A tryptophan, with its broad, flat ring, sits in a loop of our target, an archaeal protein containing a phosphotyrosine protein phosphatase I domain. Against this site we have a helical minibinder of 83 residues.

Here is the target: MTLLIRPGLHGMKVLFVCDGNICRSPMAEALLRQTLAERSIDGIEVSSGGLVASPWSKAHAQLRRVLGPAYHLVENRPSQSLTEELVGGSDLILGMENRHVRQILEKYPKSQGRVDKITSYAGRDGEVKDFPDSGYGDVFTWLRHCHSIMLPCVETIADRLVHER

And here is the starting binder: NRERIEREIKMPLTAADMAHLKELHERIERGEFNVASLKAMREEVKEMFESYEVTYQGFLNLYLMVDSAIEEQKREDARRARQ

This is the structural model for those sequences.
């Protein structure tokens, strides 16, 4: 287990990471924030970022159909790239794929011990693949699939964060 | 993943290609589009992604934002039709 909870401000910060911060990491962020709110869990901050985010992009509009009300949590925030400040300020950093974990560790070596893959951290196999690698012909169907993988992971993550903090 | 790497080194991105990407982004930011023109932009981006060696993630980000704009425009059109 690579999970070192970073002390400091008496809170905990979780950062979800994908490539563009348009689809997968905003979904994970919205789902965890919704789950924490539903369970009345406080003291955990959640954000998301991308390895190569475009400054003009934002959460995909089809996420409204997949997330329902939780979409408002991410709908108007600009996508952001990882920075030393964002990574350094996060206690737990969760990528979607093994490649994300490797690239985060390569670029931000001080994050060693704080980085994992979302499914692995939730005790599940597999990855949350990007749209072109997914085999789906449209973004909405792909996002529904991502949601089906992420929701159980996020529920487990919420449980785990409560027990470990 | 190997296929994406090989595509990224096929043909270098030209200054004209960069200008074209910038133009597509600016058209989206200005909001001067409809569902039909957004669908045409999505096909342009797809063809660029498939035909040229470009930064894979830059084109994918643009493709996804055009796709997102199509959904937003459909939603807005439906709202206006109810008025």
């Amino acid at each position: 287990m690579t999970l070192l909870i970073r002390p400091g401000l008496h809170g905990m910060k979780v950062l979800f990471v994908c490539d563009g911060n348009i689809c997968r990491s905003p979904m994970a962020e919205a789902l965890l924030r919704q789950t924490l709110a539903e369970r009345s869990i406080d003291g955990i901050e959640v954000s998301s970022g991308g390895l190569v985010a475009s400054p003009w992009s934002k959460a995909h509009a089809q996420l409204r159909r997949v997330l329902g009300p939780a979409y408002h949590l991410v709908e108007n925030r600009p996508s952001q790239s990882l920075t030393e400040e964002l990574v350094g300020g996060s206690d737990l950093i969760l990528g979607m794929e093994n490649r994300h974990v490797r690239q985060i560790l390569e670029k931000y070596p001080k994050s060693q011990g704080r980085v994992d893959k979302i499914t692995s951290y939730a005790g599940r196999d597999g990855e949350v693949k990007d749209f072109p690698d997914s085999g789906y012909g449209d973004v909405f169907t792909w996002l529904r699939h991502c949601h089906s993988i992420m929701l159980p992971c996020v529920e487990t993550i919420a449980d785990r964060l409560v027990h470990e903090r | 993943n190997r296929e994406r790497i090989e595509r990224e080194i096929k043909m270098p991105l030209t200054a004209a290609d960069m200008a074209h990407l910038k133009e597509l982004h600016e058209r989206i930011e200005r909001g001067e589009f409809n569902v039909a023109s957004l669908k045409a932009m999505r096909e342009e981006v797809k063809e660029m992604f498939e035909s040229y060696e470009v930064t894979y993630q830059g084109f994918l980000n643009l493709y996804l934002m055009v796709d997102s704009a199509i959904e937003e425009q459909k939603r807005e059109d439906a709202r206006r039709a109810r008025q």

None of these binders has been made or tested, so every structure and outcome is computed. Each variant is built on, and compared with, the best design so far, which I call the template.

## Leu64→Tyr

With Leu64→Tyr in place, the binder is predicted to fall far short of the template. Leu64, in the binder's fourth helix, nestles against the target's Ile22, Cys23, His60 and Val139. The variant has no reliable placement, so I can only infer that this largely nonpolar spot resists a bigger, hydroxyl-bearing ring.

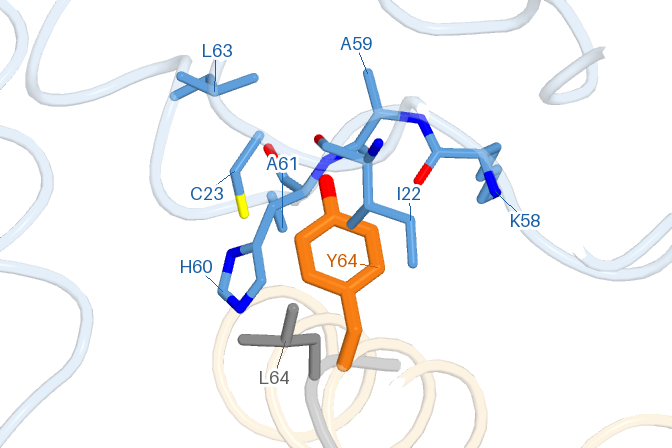
Leu64→Tyr on the earlier pose near target Ile22, Cys23 and His60, with the old side chain gray, the new orange and the target blue. These views use one predicted model apiece and draw its polar contacts as dashes; only those that persist from model to model count as bonds in the text.

## Ser68→Trp and Glu71→Gln

Now the fourth helix is altered by Ser68→Trp and Glu71→Gln. The binder's predicted grip is greatly loosened. Its small Ser68 hydrogen-bonds to the target's His60 and Ala61 backbone, and its Glu71 to target Gln62. No convincing pose remains, perhaps because tryptophan cannot fit so close in.

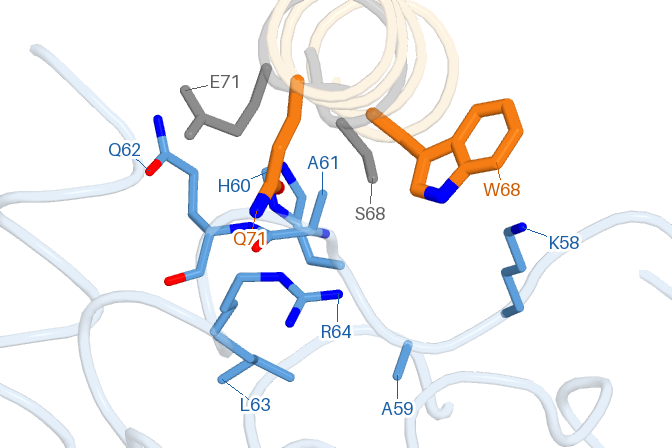
Ser68→Trp and Glu71→Gln on the earlier pose, by target His60, Ala61 and Gln62.

## Asn61→Gln

Carrying Asn61→Gln, the binder is expected to attach far more firmly. This fourth-helix residue keeps the target's Ile22 and its hydrogen bond to the Val52 backbone, but gives up one to Ser54. Some nearby packing goes, while binder Leu13, Met18 and Lys22 reach target Val52, Ser54 and Trp56, respectively. The extra methylene may let the binder settle differently. This becomes our template.

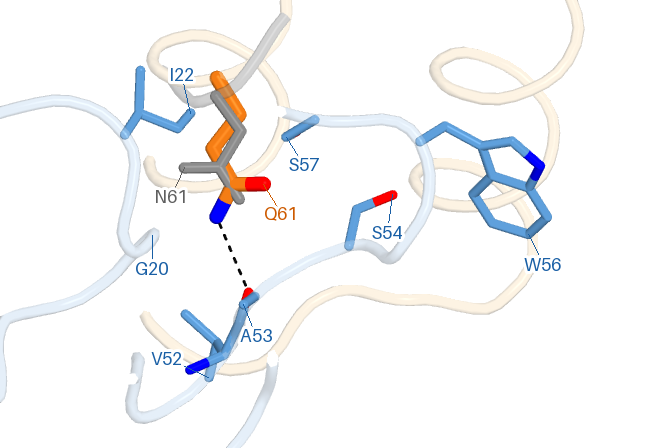
Asn61→Gln among target Ile22, Val52 and Ser54.

## Asp67→Thr and Ser68→Tyr

With Asp67→Thr and Ser68→Tyr, the modelled binder greatly underperforms the template. Both original fourth-helix residues hydrogen-bond to the target's His60, and the variant cannot be placed with confidence. Lost bonding or added bulk could be responsible.

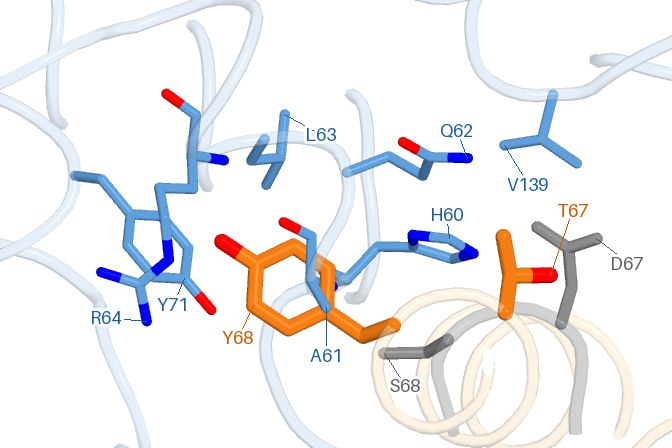
Asp67→Thr and Ser68→Tyr on the earlier pose, near target His60, Ala61 and Val139.

## Gln61→Arg and Glu71→Ile

Next come Gln61→Arg and Glu71→Ile. The computed grip is much looser. Arginine forms salt bridges with the target's Asp19 and Asp130, but loses the Val52 backbone bond and approaches positively charged Arg24. Isoleucine keeps glutamate's packing partners. The pose shifts, and it seems the new charge pairs cannot repay what is lost.

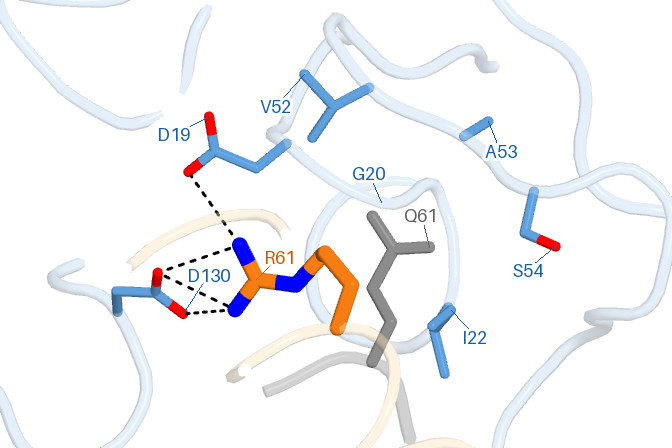
Gln61→Arg with target Asp19, Val52 and Asp130.

## Met11→Lys and Gln61→Asn

Carrying Met11→Lys and Gln61→Asn, the binder is predicted to hold less firmly. Its loop position 11 makes no lasting contact either way. Asparagine recovers the bond to target Ser54, while binder Leu13 and Met18 let go of target Val52 and Ser54. I suspect the reversal at 61.

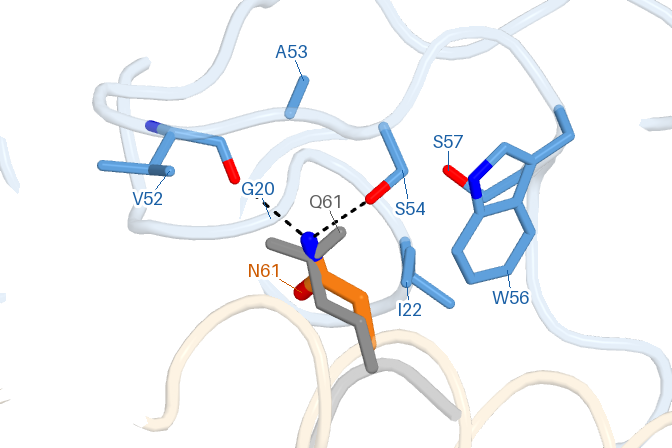
Gln61→Asn beside target Ile22, Val52 and Ser54.

## Tyr56→Ile and Ser68→Met

With Tyr56→Ile and Ser68→Met in its fourth helix, the binder is predicted to trail far behind the template. Its Tyr56 rests on the target's Pro132, but the variant yields no dependable pose. Again a larger residue replaces Ser68, though again it has company.

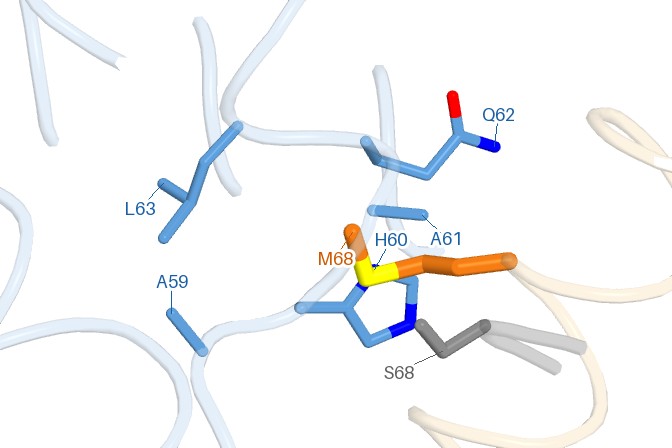
Ser68→Met on the earlier pose, against target His60 and Ala61.

## Gln61→Asn and Leu64→Phe

The binder now takes Gln61→Asn and Leu64→Phe. Its modelled grip is loosened. Phenylalanine keeps leucine's partners and adds the target's Ile22, Phe131 and Trp142, yet the pose moves, and binder Leu13, Met18 and Lys22 lose packing. The asparagine could explain much of that, so we cannot single out the ring.

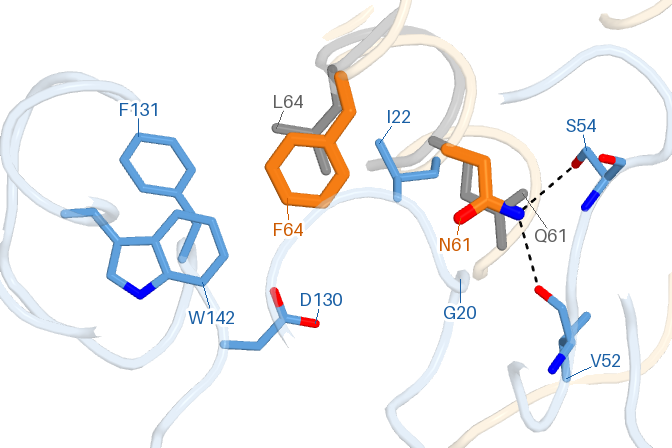
Gln61→Asn and Leu64→Phe with target Ile22, Ser54, Phe131 and Trp142.

## Val66→Ala

Carrying Val66→Ala, the binder is expected to attach far less firmly. Neither side chain has a steady partner on the target. Still, the pose shifts, and binder Arg7, Leu13 and Met18 lose contacts. Valine probably braces the fourth helix within the binder's own fold.

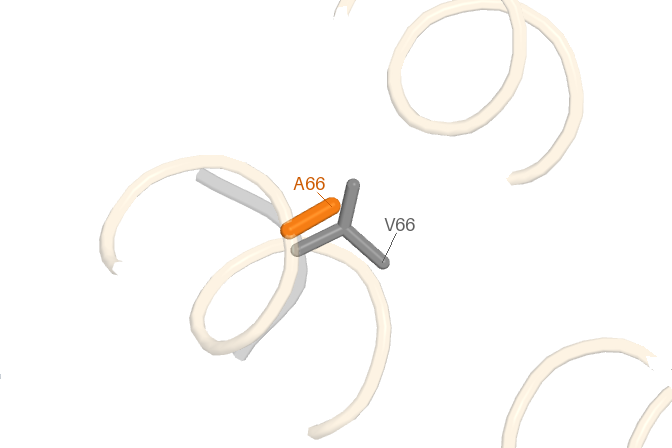
Val66→Ala, with no target residue near enough to draw.

## Arg7→Ala and Gln57→Lys

With Arg7→Ala and Gln57→Lys in place, the binder is predicted to outbind the template. Alanine removes the first helix's salt bridge to target Asp133, while nearby binder Ile9 gains packing against target Arg99. Lysine, in the fourth helix, trades glutamine's contacts with target Asp19 and Val52 for salt bridges to Asp19 and Asp130, though it nears Arg99's positive charge. Either substitution might be helping, and both enter the template.

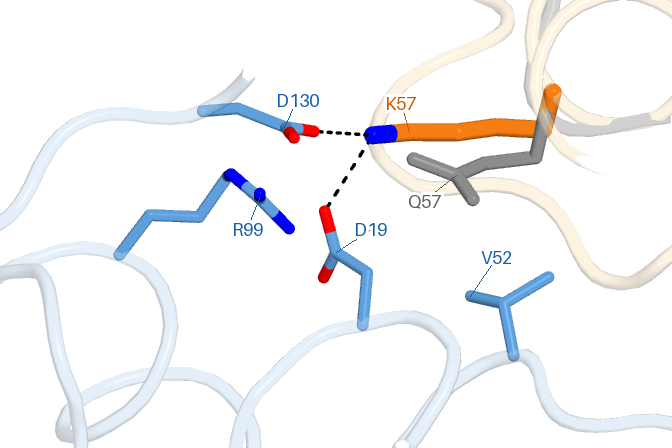
Gln57→Lys among target Asp19, Arg99 and Asp130.

## Met18→Ser and Leu21→His

The binder's second helix is altered by Met18→Ser and Leu21→His. Its predicted grip stays about as it was. Serine surrenders most of methionine's contact with target Ser54 and Trp56. Histidine leans on both, where leucine only grazes them, and hydrogen-bonds to Ser54. The effects may cancel, and we keep the template.

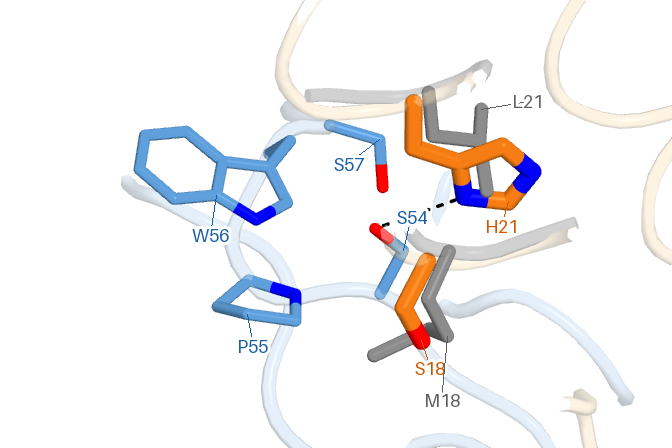
Met18→Ser and Leu21→His alongside target Ser54 and Trp56.

## His25→Val and Tyr63→Phe

Carrying His25→Val and Tyr63→Phe, the binder is computed to hold much less firmly. In the template, second-helix His25 lies against target Trp56, and fourth-helix Tyr63 against target Tyr136. Without a trustworthy new pose, contacts cannot tell us whether the lost imidazole or the lost hydroxyl matters more.

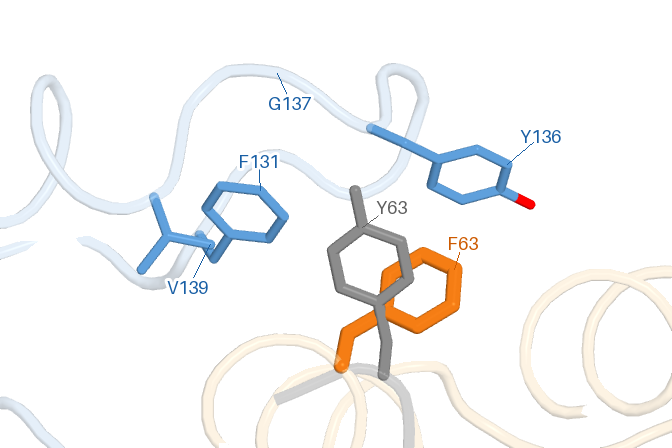
Tyr63→Phe on the earlier pose, near target Phe131 and Tyr136.

## Met18→Ser and Asp67→Tyr

With Met18→Ser and Asp67→Tyr, predicted binding drops far below the template's. Binder Asp67 hydrogen-bonds to target His60 and Gln62, and the variant finds no clear pose. Tyrosine is my suspect, although serine at 18 has been tolerated only with a histidine at 21.

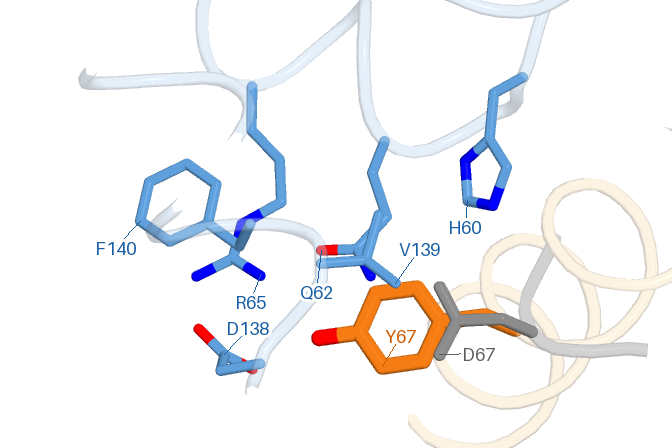
Asp67→Tyr on the earlier pose, by target His60, Gln62 and Val139.

## Lys10→Asn and Lys57→Gln

Here the binder receives Lys10→Asn and Lys57→Gln. Its computed grip is tightened. At loop position 10, lysine only brushes the target's Arg99 and Gln103, whereas asparagine hydrogen-bonds to the first and rests against the second. Glutamine at 57 gives up the salt bridges and packs against target Asp19 and Val52 again. Less positive charge near Arg99 plausibly helps. Both substitutions go forward.

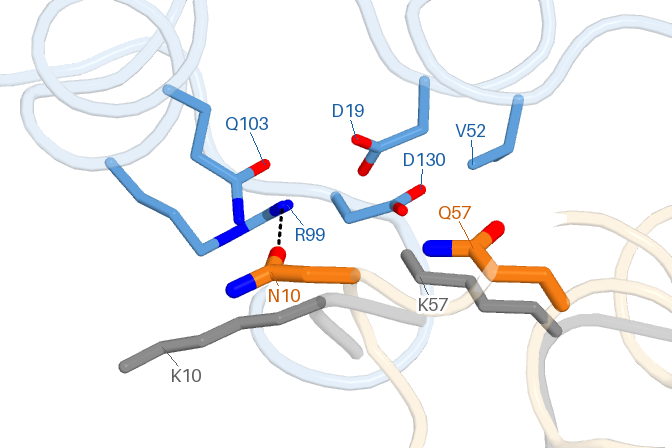
Lys10→Asn and Lys57→Gln with target Asp19, Arg99 and Gln103.

## Leu13→Tyr and Gln57→Lys

Carrying Leu13→Tyr and Gln57→Lys, the binder is expected to attach less firmly. The loop tyrosine gains a hydrogen bond to the target's Val52 backbone but loses Ser54. Lysine restores its salt bridges, along with the like charge beside target Arg99. Either the lost packing or that repulsion could be the cost.

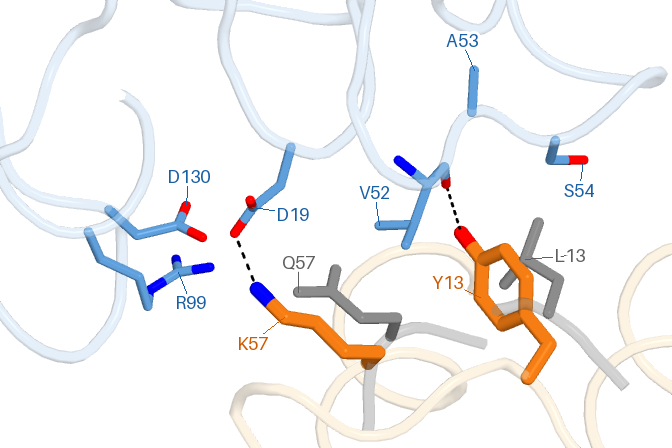
Leu13→Tyr and Gln57→Lys near target Asp19, Val52, Ser54 and Arg99.

## Gln61→Asn and Glu71→Asp

With Gln61→Asn and Glu71→Asp in place, the binder is predicted to roughly match the template, which stays. Asparagine keeps the target's Val52 backbone bond, and aspartate adds a bond to target Gln62 that may compensate for the shortening at 61. This time, too, binder Leu13 keeps its packing.

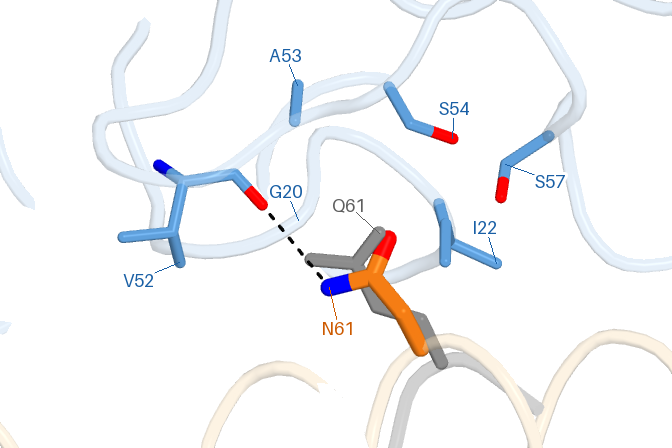
Gln61→Asn next to target Ile22, Val52 and Ser54.

## Met11→Lys and Gln61→His

The binder is altered by Met11→Lys and Gln61→His. Its modelled grip is about the same, and neither substitution is kept. Position 11 merely skims target Val52 in both forms. Histidine preserves the contact with target Ile22 and the Val52 backbone bond, which may be why it can stand in for glutamine.

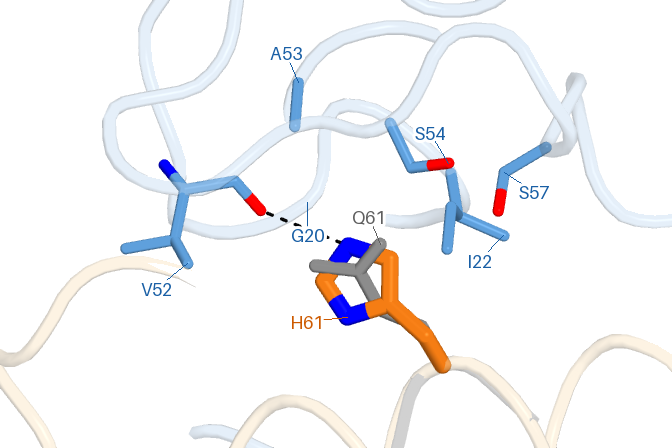
Gln61→His facing target Ile22 and Val52.

## What this target wants

The best design overall carries Arg7→Ala, Lys10→Asn and Asn61→Gln, and is predicted to bind far better than the starting one.

Here is its sequence: NRERIEAEINMPLTAADMAHLKELHERIERGEFNVASLKAMREEVKEMFESYEVTYQGFLQLYLMVDSAIEEQKREDARRARQ

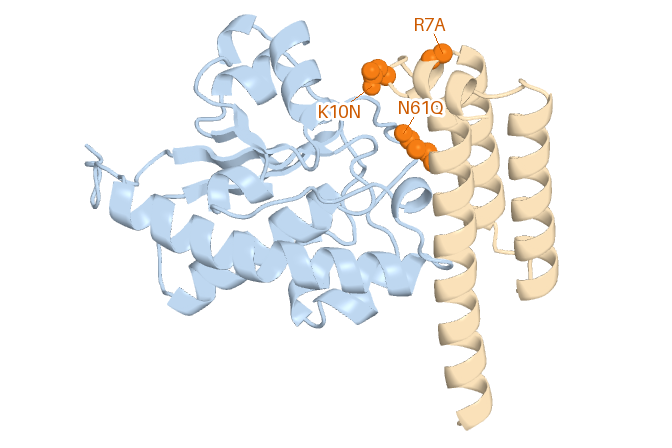
The final complex, with the target pale blue, the binder pale orange and the changed side chains as orange spheres.

The predictions favor an interface carried by the binder's fourth helix. At 61 they favor a neutral hydrogen-bonding side chain for the target's Val52 backbone, with glutamine best supported and histidine comparable. They favor leucine at 64 for the patch around target Ile22 and Val139, and compact, polar Asp67 and Ser68 against target His60. Binder Val66 is worth keeping even without a steady contact.

Around that core, the favored design lays Leu13 on target Val52, sets its second helix, including His25, against target Trp56, and has neutral amides at 10 and 57. The predictions argue against tyrosine at 64 and, less certainly because those substitutions come in pairs, against bulk at 67 or 68 and arginine at 61. And they caution us against trading a snug fit for a new salt bridge.